Scientist: The target is a type II toxin-antitoxin system RelE/ParE family toxin from Planktothrix.

Target sequence: MRKINYYKTASGNDPVKKFIDSLSPKQQDKIFYVFGIIEDDEVVSGKFLKPLINNLWEIKVGNNGFRFIYFLEPNNLMILTNGFAKKTGETPLPEIKLAKKRRQDYLNRKELK

Starting minibinder: GMTYEEIARKALRRMKKAVREITGHEKPKVFIQYYLNEEDGKVAVLVLVGPGIEMTPELAKRLEELVEEFKREMREKYAQ

In silico complex, binder last:
Amino acid sequence: MRKINYYKTASGNDPVKKFIDSLSPKQQDKIFYVFGIIEDDEVVSGKFLKPLINNLWEIKVGNNGFRFIYFLEPNNLMILTNGFAKKTGETPLPEIKLAKKRRQDYLNRKELK
Amino acid sequence: GMTYEEIARKALRRMKKAVREITGHEKPKVFIQYYLNEEDGKVAVLVLVGPGIEMTPELAKRLEELVEEFKREMREKYAQ
């Protein structure tokens, strides 16, 4: 099965968790409902997922709700790098740049182990 | 004709069959995620297999063939 994991900084901070924790319980419930669908469903389409540049993908929660950028690790791990509220139809470039930076940080620290 | 979802479900069944035949697992976990770009008909696809299934060169080659067939069917439907 697919597994959603969160990127953590070198100091142990969890920016995705902090973003989700800042939301209302109702918003959190909707996010986790969609995450569950993505983890469990055998076929997931563009309703919930969209490719971005450089092998990044985004999870879509609601039409005017939230977005989460992720990349794939071996063994079916989805590593979420950042979450944000949707403001426009396109993913903001700063969020994509942040996701690339966090992916590189993740991969660098994984290789040192 | 078939919907995009029906094409994806067909591809999933064929991939599961291939995994069963090549590895001997009775109920392999296989997942497809895809995105069809409605402006140009290009299809992005990822296939996930496991846990507990080794991705041998034989399995990888067969799944790649099935992914290309899936993409072709999606593009054919898009062109209609």

All structures here, and all gains, losses and ties, are computed rather than measured.

How does the binder edit Val30 to Arg rate: helpful, harmful or neutral?

Colleague: Harmful, by prediction. Val30, on the binder's first strand, only grazes target Glu42. With Arg there is no reliably modelled complex, so contacts cannot explain the loss.

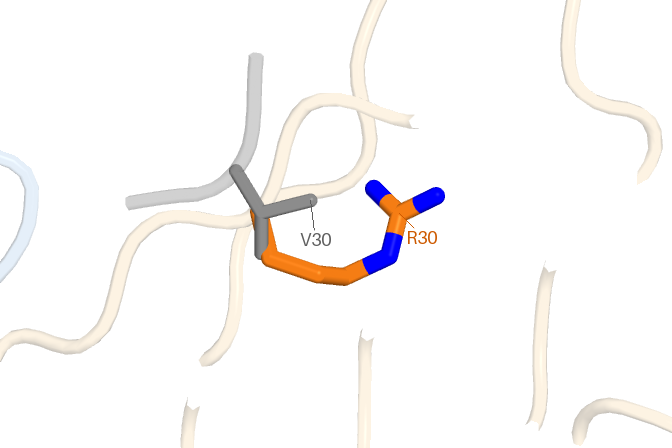
Val30 to Arg, old side chain gray and new orange; target residues, otherwise blue, are too distant to appear. Throughout, dashed lines are the polar contacts of just the one model drawn; some don't hold up in repeat predictions, and the text doesn't count them.

Scientist: Does Ile32 to Leu bind more tightly than the starting design?

Colleague: No, predicted binding is essentially unchanged. Both residues pair the first strand with the backbone of target Glu42 and Val44, through hydrogen bonds that need no particular side chain.

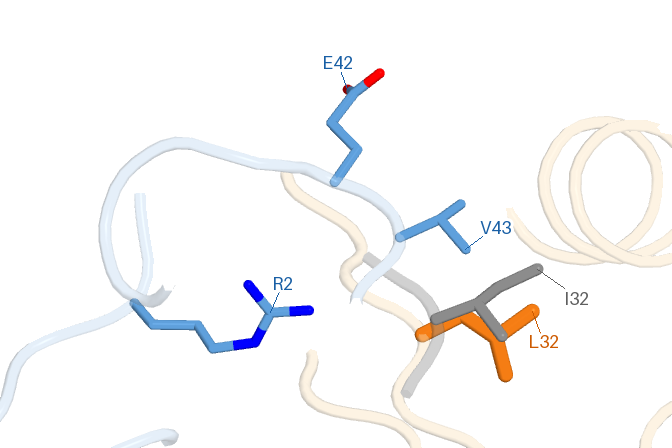
Ile32 to Leu, with target Arg2, Glu42 and Val43.

Scientist: Is a design with Arg9 to Lys, Leu46 to Ile and Gly50 to Asp worth synthesizing for tighter binding?

Colleague: Probably not; predicted binding looks unchanged, though the binder sits differently. Its first-helix position 9 leaves target Val43, and loop position 50 loses its backbone bond to target Met1. On the second strand, Ile46 keeps target Leu72 and adds Arg2, Tyr70 and Met78, perhaps compensating.

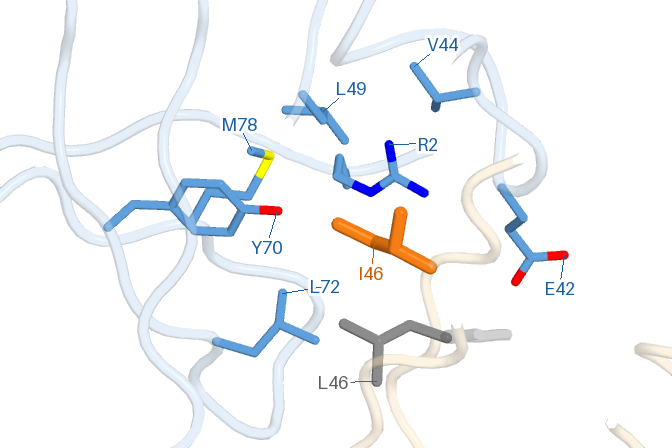
Leu46 to Ile, with target residues including Arg2, Tyr70, Leu72 and Met78.

Scientist: Does Gln33 to Val lose affinity?

Colleague: No, computed affinity is preserved. This first-strand position gives up hydrogen bonds to target Arg2 and Tyr70 but still rests against target Leu49 and Trp57, suggesting that nonpolar contact suffices.

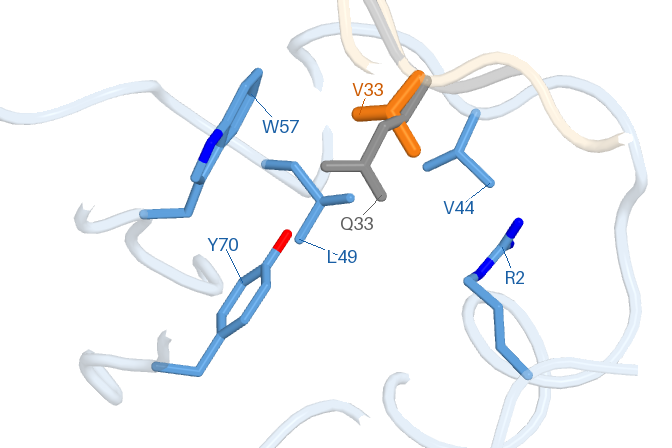
Gln33 to Val, with target Arg2, Leu49, Trp57 and Tyr70.

Scientist: Would Ala8 to Leu, Val30 to Arg and Leu46 to Phe hurt the binder's grip?

Colleague: Yes, predicted binding is far weaker. Originally, Ala8 in the first helix brushes target Val43, and Leu46 meets target Leu72. The new design has no dependable placement. Arg30 already hurts alone; the other enlargements may add crowding.

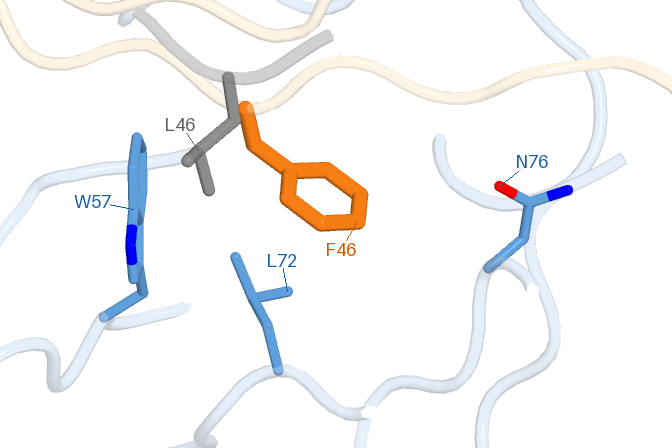
Leu46 to Phe, with target Trp57, Leu72 and Asn76.

Scientist: Do Phe31 to Leu, Tyr35 to Lys and Gly50 to Ala improve or spoil binding?

Colleague: Neither, in the predictions. On the first strand, Leu31 keeps target Met1, Arg2 and Glu42 but drops Asp41. Lys35 keeps target Gly46 and Pro51, loses Lys50 and nears the like-charged Lys60. Ala50 loses the bond to target Met1, while a new one from binder Ile32's backbone to target Arg2 may offset the losses.

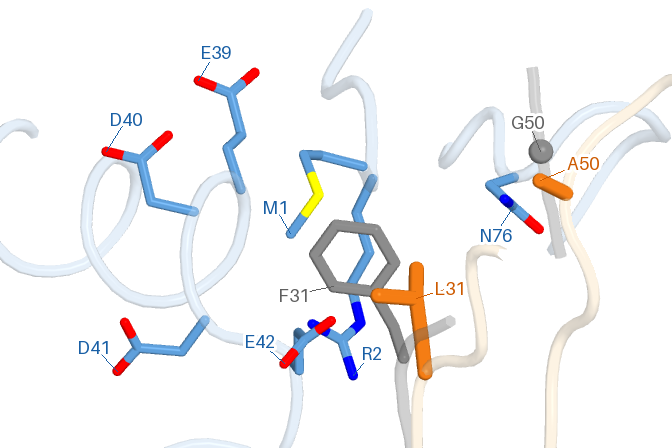
Phe31 to Leu and Gly50 to Ala, with target Met1, Arg2, Asp41, Glu42 and Asn76.

Scientist: How would you rate Lys16 to Arg?

Colleague: Neutral, as modelled. Lys16, in the first helix, forms a salt bridge with target Glu42, whereas Arg finds no lasting contact. That bridge seems dispensable.

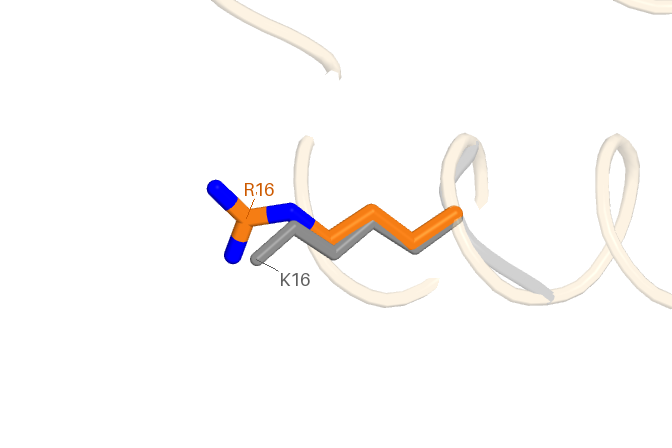
Lys16 to Arg, with the old binder laid onto the new pose and no target residue near enough to draw.

Scientist: Does Tyr34 to Val bind more tightly than the best design so far?

Colleague: No, predicted binding is weaker. Tyr34, on the first strand, lies against target Val43 and Ser45 and pairs with target Val44's backbone. Val suits strands, yet gives no trustworthy complex, so the ring's packing may matter.

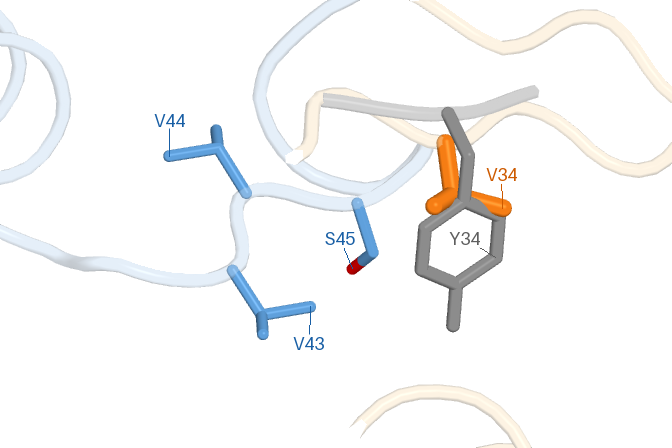
Tyr34 to Val, with target Val43, Val44 and Ser45.

Scientist: Is a design with Arg9 to Met, Tyr35 to Arg and Leu48 to Arg worth making?

Colleague: No, it is expected to bind far worse. Arg9 originally touches target Val43, Tyr35 covers target Gly46, Lys50 and Pro51, and second-strand Leu48 meets target Arg2 and Leu72. The new arginines might be repelled by those positive charges, but the binder's placement is too uncertain to tell.

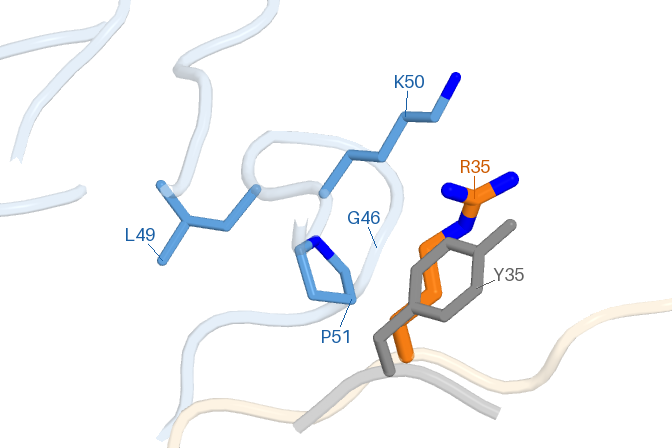
Tyr35 to Arg, with target Gly46, Leu49, Lys50 and Pro51.

Scientist: Do His25 to Ile, Ile32 to Val and Val49 to Pro cost affinity?

Colleague: No, they bring a large predicted gain, and all three carry forward. Loop position 25 has no steady target contact before or after. Val32 keeps the strand pairing and adds a backbone hydrogen bond to target Arg2. On the second strand, Pro49's backbone bonds to target Asn76, which Val only skims. Binder Val30 gains a backbone bond to target Glu42, while binder Gln33 and Leu48 release target Arg2. Better backbone fit may explain the gain, but no single edit can be credited.

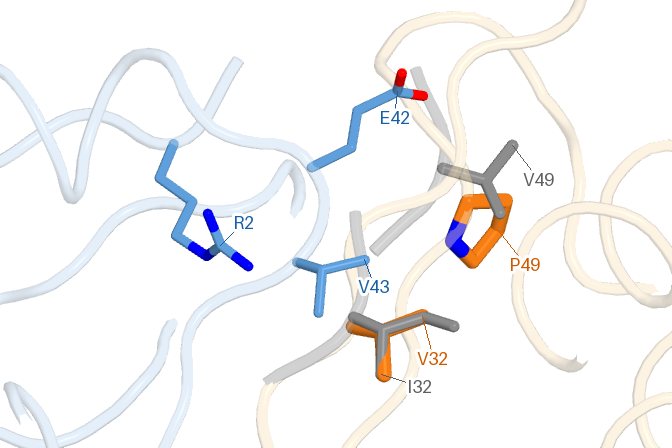
Ile32 to Val and Val49 to Pro, with target Arg2, Glu42 and Val43.

Scientist: Would Lys29 to Gln, Gln33 to Leu and Gly50 to Leu loosen this new design's grip?

Colleague: Yes, the predicted weakening is large. Loop position 29 still grazes target Glu42, and Leu50 loses a faint touch on target Asn76. Leu33 keeps target Leu49 but loses Trp57 and the Tyr70 bond, and binder Val32 loses its bond to target Arg2. The tolerated Val33 retains target Trp57, so that contact may matter, though the edits are not separated.

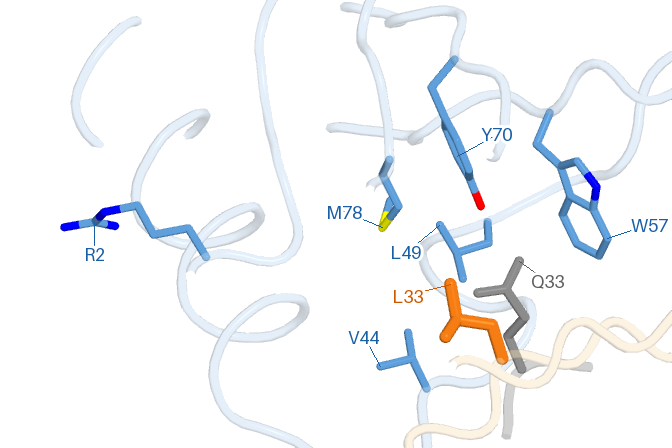
Gln33 to Leu, with target Arg2, Leu49, Trp57 and Tyr70.

Scientist: Do Pro28 to Tyr, Phe31 to Asp and Leu46 to Ile tend to improve or spoil binding?

Colleague: They are predicted to spoil it. Loop position 28 loses its light contact with target Glu42. Asp31 forms a salt bridge with target Arg2 but sits near Glu42, where repulsion may outweigh it. Ile46 gains target Trp57 as binder Gln33 loses it. Any of these could contribute.

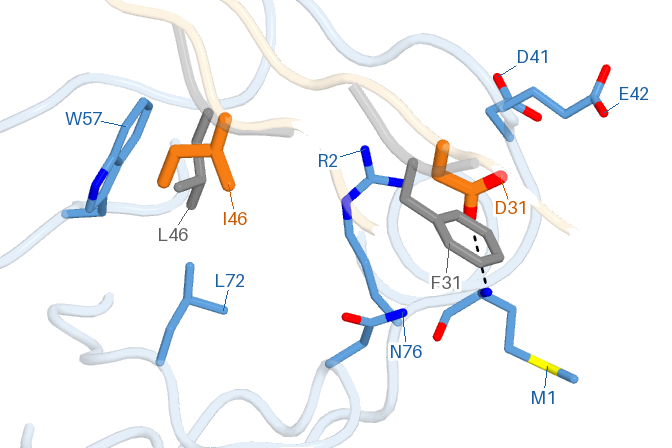
Phe31 to Asp and Leu46 to Ile, with target Arg2, Glu42, Trp57 and Leu72.

Scientist: How does Phe31 to Ala rate?

Colleague: It helps predicted binding and joins the best design so far. Ala31 keeps target Met1 and Glu42 but leaves Arg2, which again bonds to binder Gln33. Binder Val32 and Gln33 also settle against target Val43 and Val44, respectively. Removing the ring may seat the strand better, despite the loss of binder Val30's backbone bond.

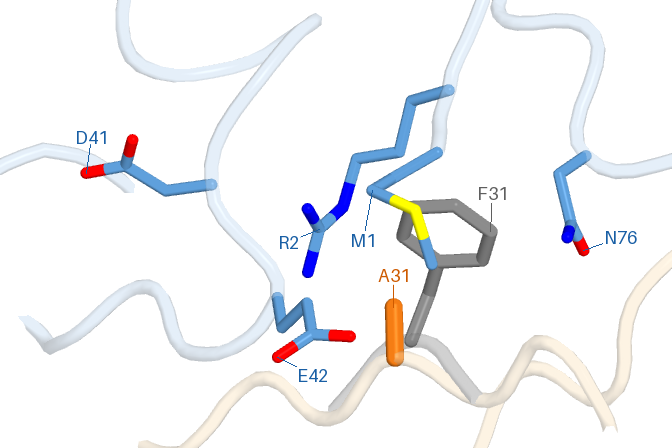
Phe31 to Ala, with target Met1, Arg2 and Glu42.

Scientist: Does adding Leu12 to Tyr tighten binding?

Colleague: No, computed binding is about the same, so Leu stays. Both first-helix residues lie against target Glu42 and Val43. Tyr adds a hydrogen bond to that glutamate, but binder Arg9 and Val32 lose target Val43, possibly cancelling the benefit.

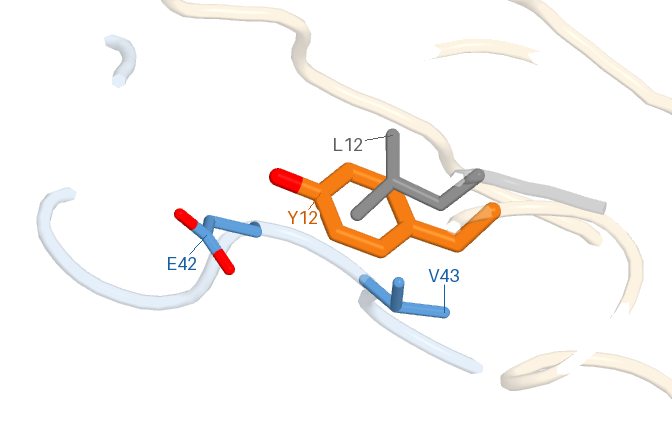
Leu12 to Tyr, with target Glu42 and Val43.

Scientist: Is Ala31 to Tyr worth synthesizing?

Colleague: No, it is expected to bind worse. Tyr reaches target Arg2 and bonds to the backbone of Met1, but binder Val32, Leu46 and Leu48 lose target Val43, Trp57 and Arg2, respectively. A ring here seems to gain contacts at its neighbours' expense.

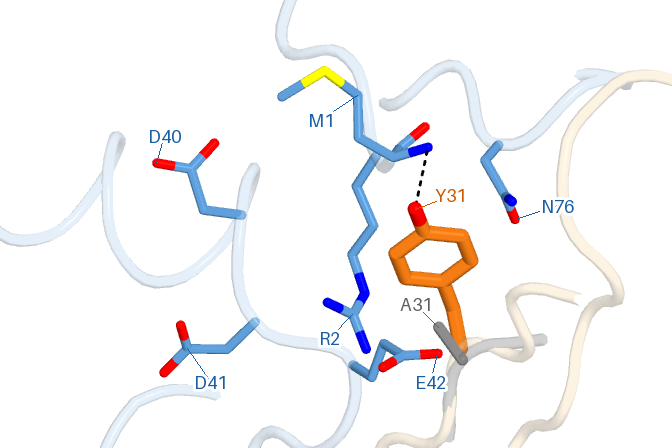
Ala31 to Tyr, with target Met1, Arg2 and Glu42.

Scientist: Does Leu48 to Ile lose affinity?

Colleague: Yes, predicted affinity falls. Ile keeps target Asn76 but loses Arg2, and binder Pro49's backbone bond disappears. Binder Ala31 and Val32 also lose some packing. Branching nearer the backbone may disturb the fit.

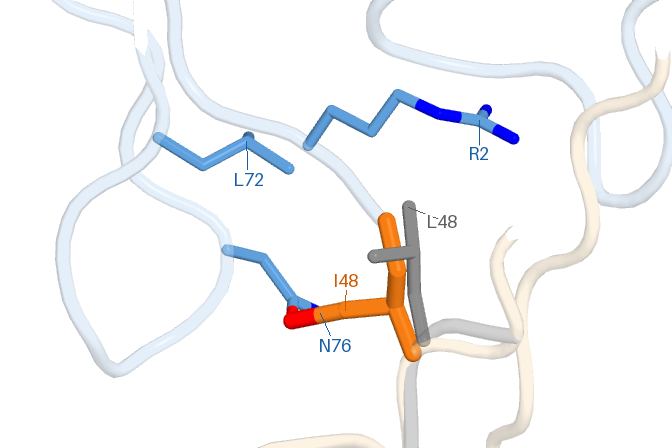
Leu48 to Ile, with target Arg2, Leu72 and Asn76.

Scientist: Which design is best overall?

Colleague: The one with His25 to Ile, Phe31 to Ala, Ile32 to Val and Val49 to Pro. It is predicted to bind far better than the start, with a confidently modelled interface.

Final sequence: GMTYEEIARKALRRMKKAVREITGIEKPKVAVQYYLNEEDGKVAVLVLPGPGIEMTPELAKRLEELVEEFKREMREKYAQ

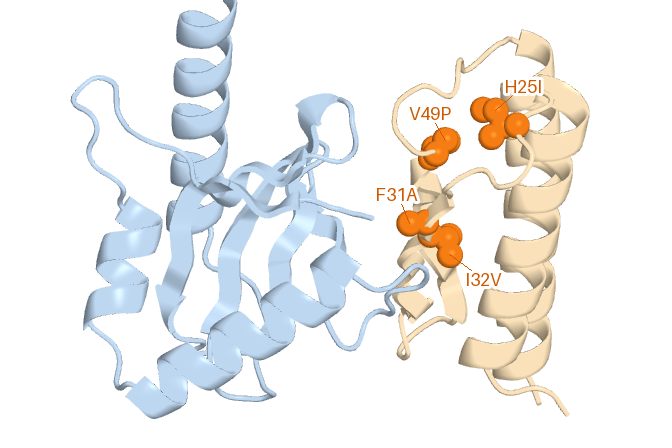
The final complex, target pale blue and binder pale orange, with changed side chains as orange spheres.

Scientist: What does this target want from a binder?

Colleague: The predictions favor a strand, binder positions 31 to 35, paired with the backbone of target Glu42, Val44 and Gly46. They favor small, uncharged Ala at 31, Tyr at 34, and a residue at 33 that reaches target Leu49 and Trp57, as Gln and Val do. Binder Ile25, Val32 and Pro49 are favored as a set, with Leu48 against target Arg2 and Asn76. Helix positions 12 and 16 look more forgiving.

In the binder, they disfavor Arg30, rings at 31, Val34 and Ile48. Asp31, Leu33 and arginines at 35 and 48 are suspect, though seen only in combinations. An added hydrogen bond appears to offer little when neighbouring residues lose their packing.